Reshaping a minibinder against a cyanobacterial acetyltransferase

A lone tyrosine, the only aromatic residue in the target chain, sits at one end of a largely helical site where aliphatic side chains are flanked by charged ones. The target is an acetyltransferase from Cyanobacteriota, possibly just one domain of it, and the binder is an 89-residue minibinder.

Target sequence: MANSDNATPDTNDITPQDVADTIEELQQYRERLLNETLNTAQRAKMKKSAVLKKLEPELERIDAILEQLRNRQAELTQNN

Starting binder: SKEERVLRKVEKLLKKLKPYMKDKYIKEAKELAKKFIEAVKAGDKKKGQKYLDKIRKVLIDNIADPNSSAEAIDILTKIVKALAKALRN

Every structure here was computed, and every verdict on binding comes from a prediction about the interface, not a measurement.

At the start, binder helix 3 lay against the target's L26, Y29, I62 and I65, with salt bridges to R32 and E58. The following loop hydrogen-bonded to target R61 and Q68, and helix 4 reached target I14, D18, T22, L69 and R72. Each step made substitutions in the binder and was compared with the baseline, the best design so far.

The first step was P66W, for which we'd expect binding on par with the baseline's. The loop proline had rested on target I65, and tryptophan did the same. The much larger ring found no new partner, and the proline stayed.

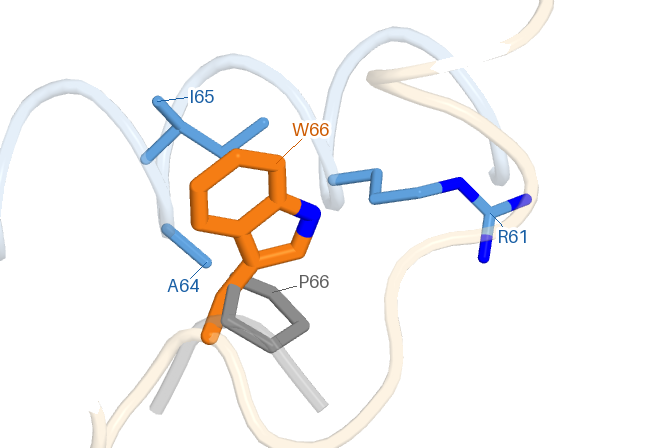
P66W near target R61, A64 and I65, with the old side chain gray, the new one orange and target residues blue, as in all the close-ups. The close-ups each come from a single predicted structure, whose polar contacts are dashed; the text counts only contacts that most of the models share.

With N62H, predicted affinity was retained. Asparagine and histidine both only grazed target R61 from helix 3, suggesting a peripheral position. Binder R56 lost its contact with target L26, and the substitution was not kept.

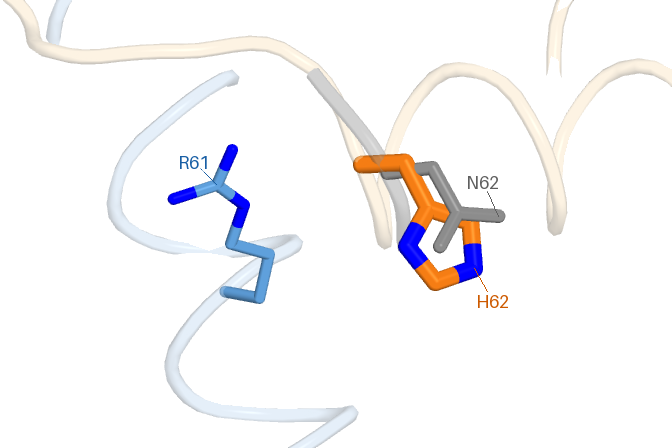
N62H beside target R61.

Relative to the baseline, I73Y weakened the modelled association. The helix 4 isoleucine had nestled against target I65, Q68 and L69, whereas the variant could not be placed reliably. A long, rigid phenol may be too bulky for that space.

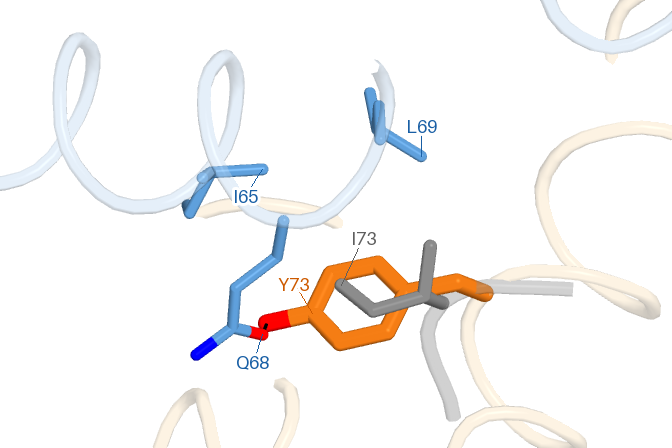
I73Y with target I65, Q68 and L69.

K57D+K78I produced looser predicted binding. Binder K57 had formed a salt bridge with target E58, and K78 had lain against target I14. Aspartate would bring a negative charge up to E58, a plausible cost, but the variant's placement was uncertain and neither substitution was tested alone.

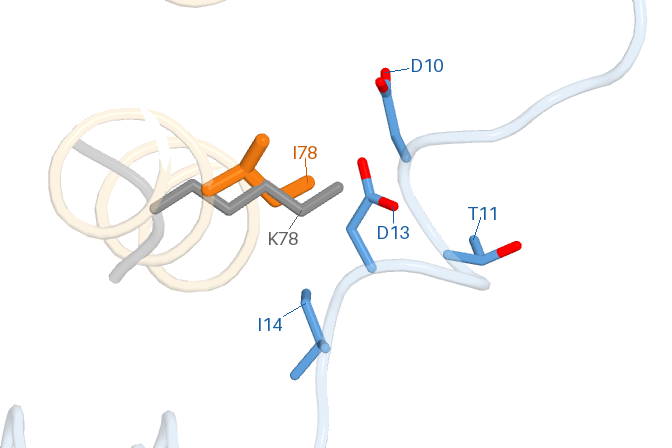
K78I near target D10, T11, D13 and I14.

When the binder carried D61E+E71Y+L76I+R88K, its computed affinity fell. Binder D61 had sat near the like-charged target E58, which glutamate would not remedy, and L76 had touched target I65. R88 only brushed target E25, and E71 had no consistent partner. With no dependable model of the complex, the cause stayed unresolved.

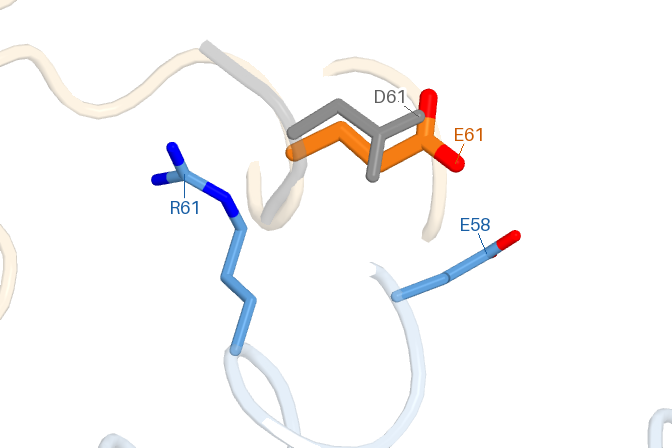
D61E beside target E58 and R61.

For T77V, we'd expect stronger binding than the baseline's. Valine met the same target residues as the helix 4 threonine, I14, D18 and T22. It has nearly the same shape, with a methyl replacing the hydroxyl, so it probably spared the cost of burying a polar group. Although helix 3 shed some packing against target L26, Y29 and R61, this became the baseline.

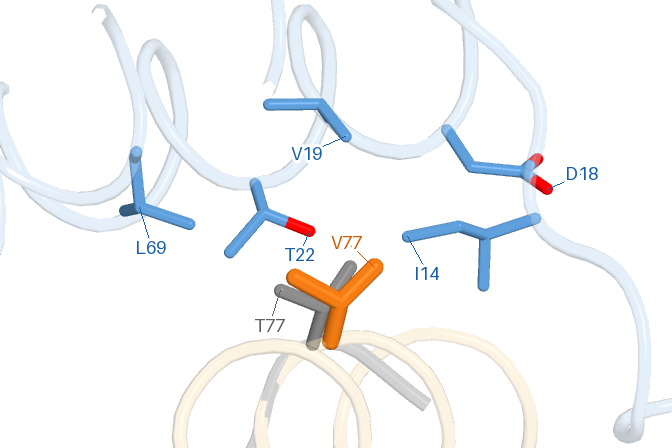
T77V among target I14, D18, V19, T22 and L69.

I73Y came up again on this new background, and predicted affinity diminished sharply. The isoleucine had still been lying against target I65, Q68 and L69, and tyrosine again left the binder without a trustworthy position, reinforcing the idea that the ring does not fit.

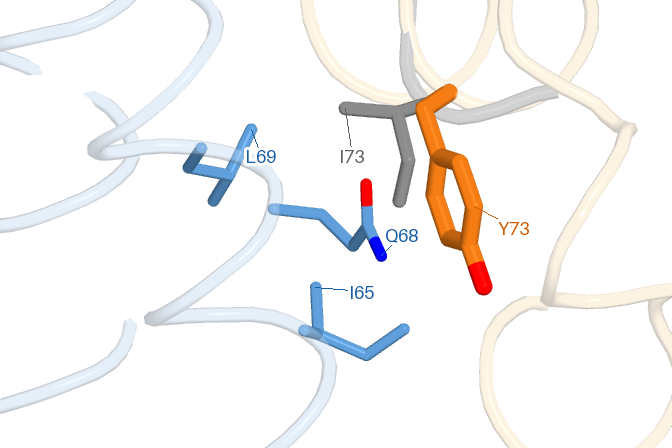
I73Y on the V77 background, with target I65, Q68 and L69.

K16I+I63Q+N67H+K78E weakened the computed association. Binder I63 and N67 had made backbone hydrogen bonds with target R61 and Q68, K78 had touched target T11 and I14, and K16 in helix 1 had no regular contact. Glutamate at 78 might be repelled by the target's nearby aspartates, though the model was too uncertain to show it.

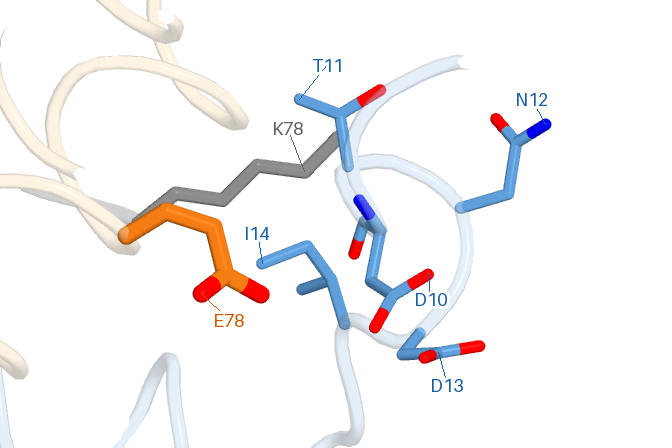
K78E near the target stretch from D10 to I14.

I60Q+I63E+P66Q+D74Y produced much looser predicted binding, with no convincing docked arrangement. Binder I60 had packed against target L26 and I65, and D74 had paired with target R72. In the loop, I63 had hydrogen-bonded to target R61, while P66 only skimmed the surface. Making a hydrophobic contact polar and removing a salt bridge could each have contributed.

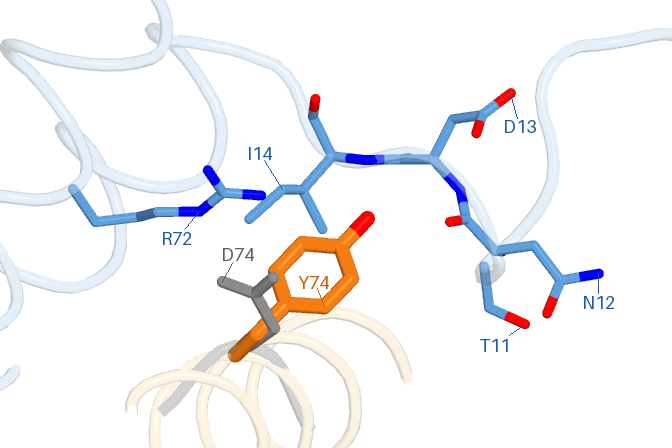
D74Y, with the variant laid onto the earlier design's pose, near target T11 to I14 and R72.

With I63F in the binder, computed affinity held steady. The loop gave up its backbone hydrogen bond to target R61, and the phenylalanine settled on I65. Elsewhere binder I60 gained target I62, while D74 lost its packing on R72. Gains and losses apparently cancelled, and the baseline stood.

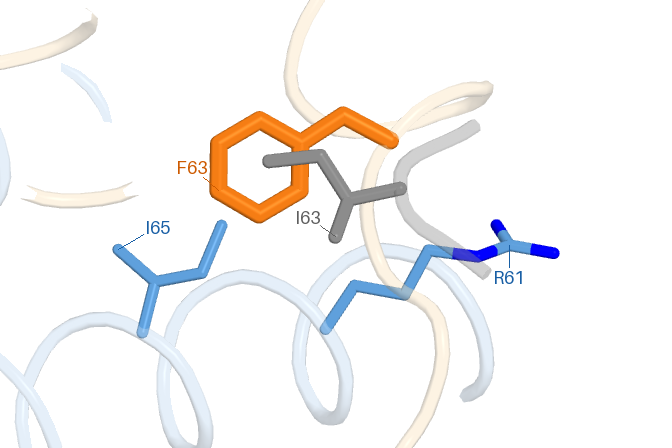
I63F with target R61 and I65.

For R56T+I73S+V77I+L87F, we'd expect far stronger binding. Binder R56 had bridged to target E25 but sat close to the positive R32. Threonine removed that repulsion and lay against Y29, as binder D53 now did too. Serine at 73 gave up most of the isoleucine's packing, while I77 reached target L69 in place of T22, and binder V80 picked up T22 and E25. Position 87 made no steady contact before or after. Relief near R32 is an attractive explanation, but no substitution was isolated. The whole set entered the baseline.

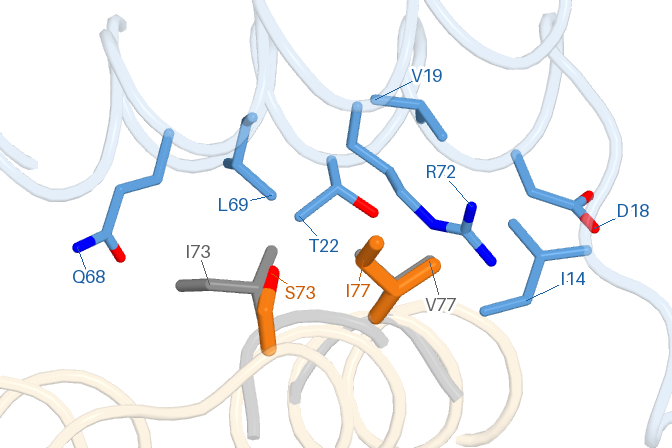
V77I and I73S among target I14, D18, V19, T22, Q68, L69 and R72.

After K57Y+N62Y+I63L+V80L, predicted affinity was diminished. Y57 packed on target E58, which the lysine had only grazed, and L80 traded target E25 for L26 while keeping T22. Y62 and L63 had no stable partners. Binder D61 gained a salt bridge to target R61, but the backbone hydrogen bonds from positions 60 and 63 to that arginine disappeared, which may have mattered more.

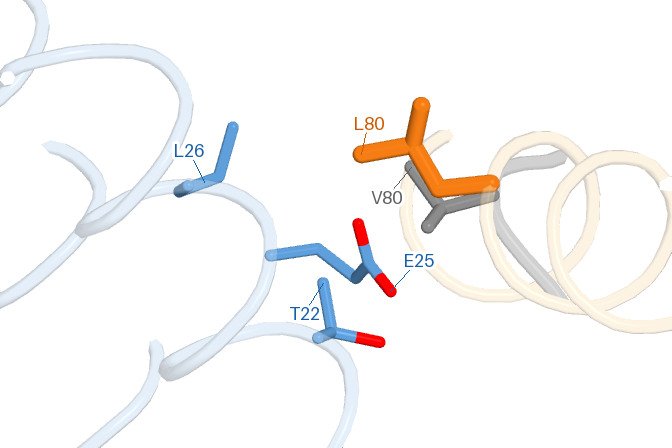
V80L with target T22, E25 and L26.

Relative to the baseline, D74Y+V80D greatly weakened the modelled association. Y74 spread over target T11, I14 and R72 and hydrogen-bonded to R72 and E75, but the salt bridge to R72 was gone. D80 hydrogen-bonded to target T22, yet put a carboxylate against E25, where valine had been. Binder K78 even gained salt bridges to target D10 and D13. The added contacts probably could not pay for a lost ion pair and a badly placed charge.

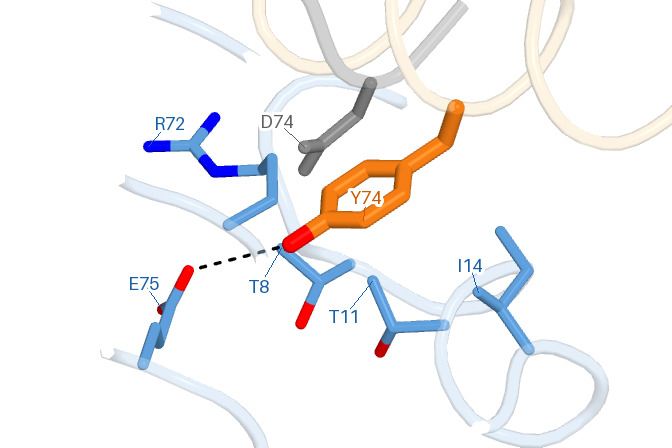
D74Y among target T8, T11, I14, R72 and E75.

I63V+S68G+S73Q+K81R produced looser predicted binding. V63 kept the backbone hydrogen bond to target R61, R81 kept the salt bridge to D18, and Q73 touched L69 more fully than serine had. Binder position 68 stayed off the target, though glycine may have made the loop floppier. Binder I60 lost target L26 and K78 lost N12, but the contacts offer no clear explanation.

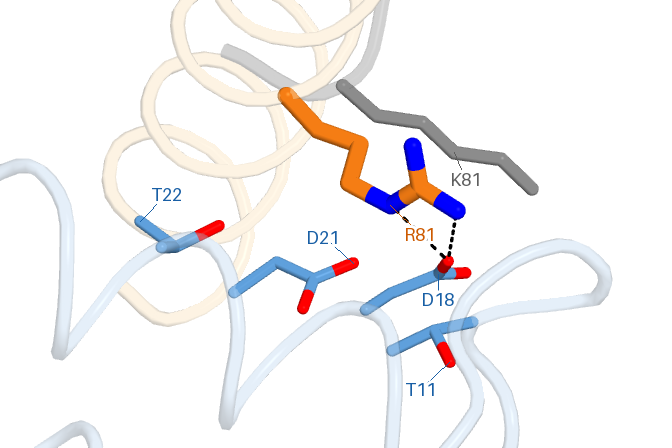
K81R near target T11, D18, D21 and T22.

When the binder carried T56I, its computed affinity rose. Both residues lay against target Y29, but isoleucine offers the ring a larger, wholly nonpolar surface, the likely source of the gain. Binder D53 came close to the like-charged target E36 without cancelling the benefit, and I56 joined the baseline.

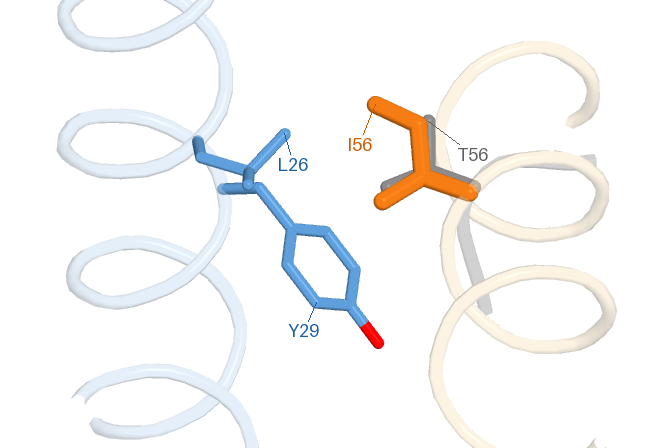
T56I beside target L26 and Y29.

For K78M, we'd expect binding on par with the baseline's. The lysine had bridged to target D10 and touched N12 and I14, while methionine lay against T11 and I14. The charge therefore seemed dispensable when a long side chain still covered I14. Lysine stayed.

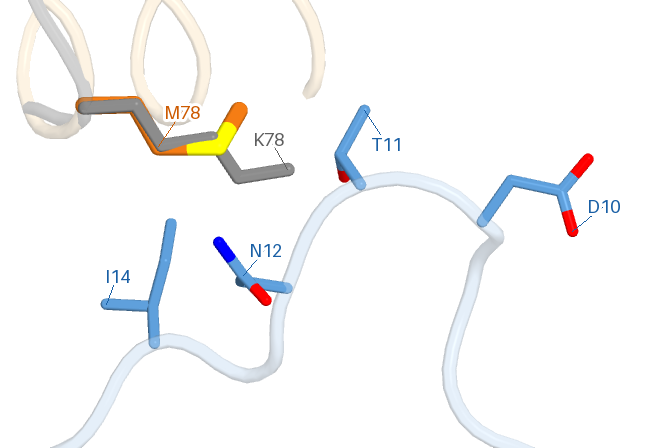
K78M with target D10, T11, N12 and I14.

With S73I+I77V, predicted affinity improved. Where serine had hardly reached target Q68 and L69, isoleucine packed on Q68 and R72. V77 let go of target L69 and gained V19, keeping I14, D18 and T22, and binder N67 formed a hydrogen bond to Q68. The pair was carried forward. Since it reversed two earlier substitutions, the large gain in that earlier step more likely came from position 56 or 87.

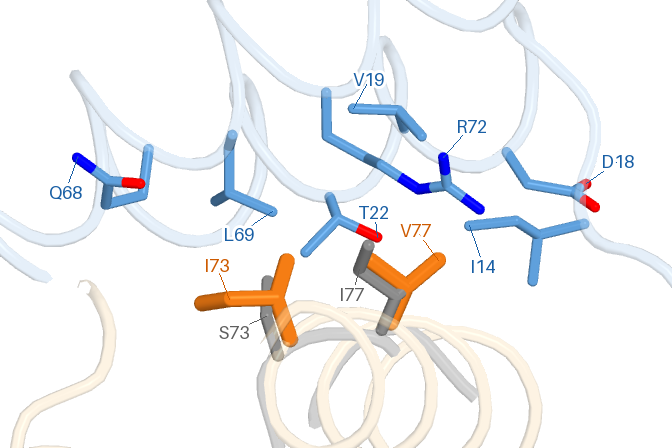
I77V and S73I among target I14, D18, V19, T22, Q68, L69 and R72.

Relative to the baseline, I56V+N67L+I73V+V77A weakened the computed association. V56 still touched target Y29, V73 traded R72 for L69, and L67 lay against A64 and Q68 with a backbone hydrogen bond to the latter. A77 held on to target T22 but lost I14, D18 and V19, and binder I60 lost L26. Despite a new salt bridge from binder K81 to target D21, the smaller side chains probably left the interface underfilled.

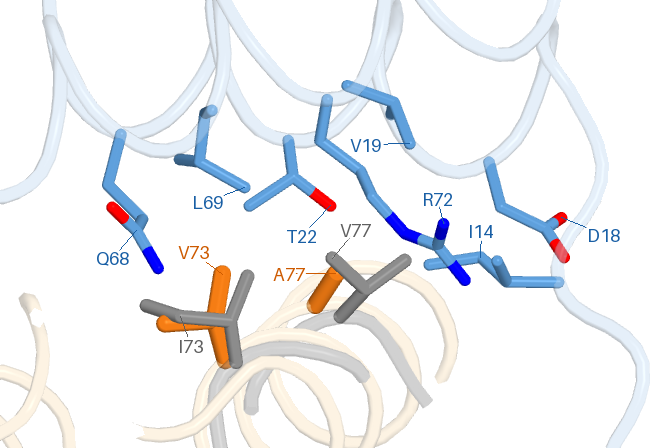
V77A and I73V among target I14, D18, V19, T22, Q68, L69 and R72.

The best design overall was thus the one reached with S73I+I77V. It differed from the start only by R56I+T77V+L87F, had a confidently modelled interface, and was predicted to bind far more strongly.

Final binder: SKEERVLRKVEKLLKKLKPYMKDKYIKEAKELAKKFIEAVKAGDKKKGQKYLDKIIKVLIDNIADPNSSAEAIDILVKIVKALAKAFRN

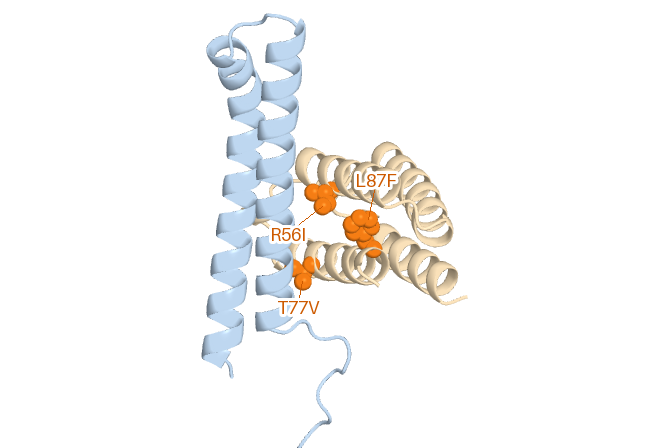
The final complex, with the target pale blue, the binder pale orange and side chains that differ from the start as orange spheres.

Against this target, the predictions favor medium-sized, branched hydrophobic side chains on binder helices 3 and 4. The clearest cases are isoleucine at 56 against target Y29 and valine at 77 against I14, D18, V19 and T22, each preferred to threonine when tested alone. In the final model, binder I60 spanned target L26, Y29, I62 and I65, I73 lay on Q68 and R72, and V80 covered T22 and E25.

Around that core, the favored design paired binder D53 with target R32, K57 with E58, D74 with R72, K81 with D18 and R88 with E25, and kept backbone hydrogen bonds to R61. Binder positions 62, 63, 66 and 78 each tolerated a substitution without gain. The predictions argue most firmly against tyrosine at 73. On the weaker evidence of combined substitutions, they also discourage acids at 57 or 80, a polar residue at 60, alanine at 77 and giving up the aspartate at 74.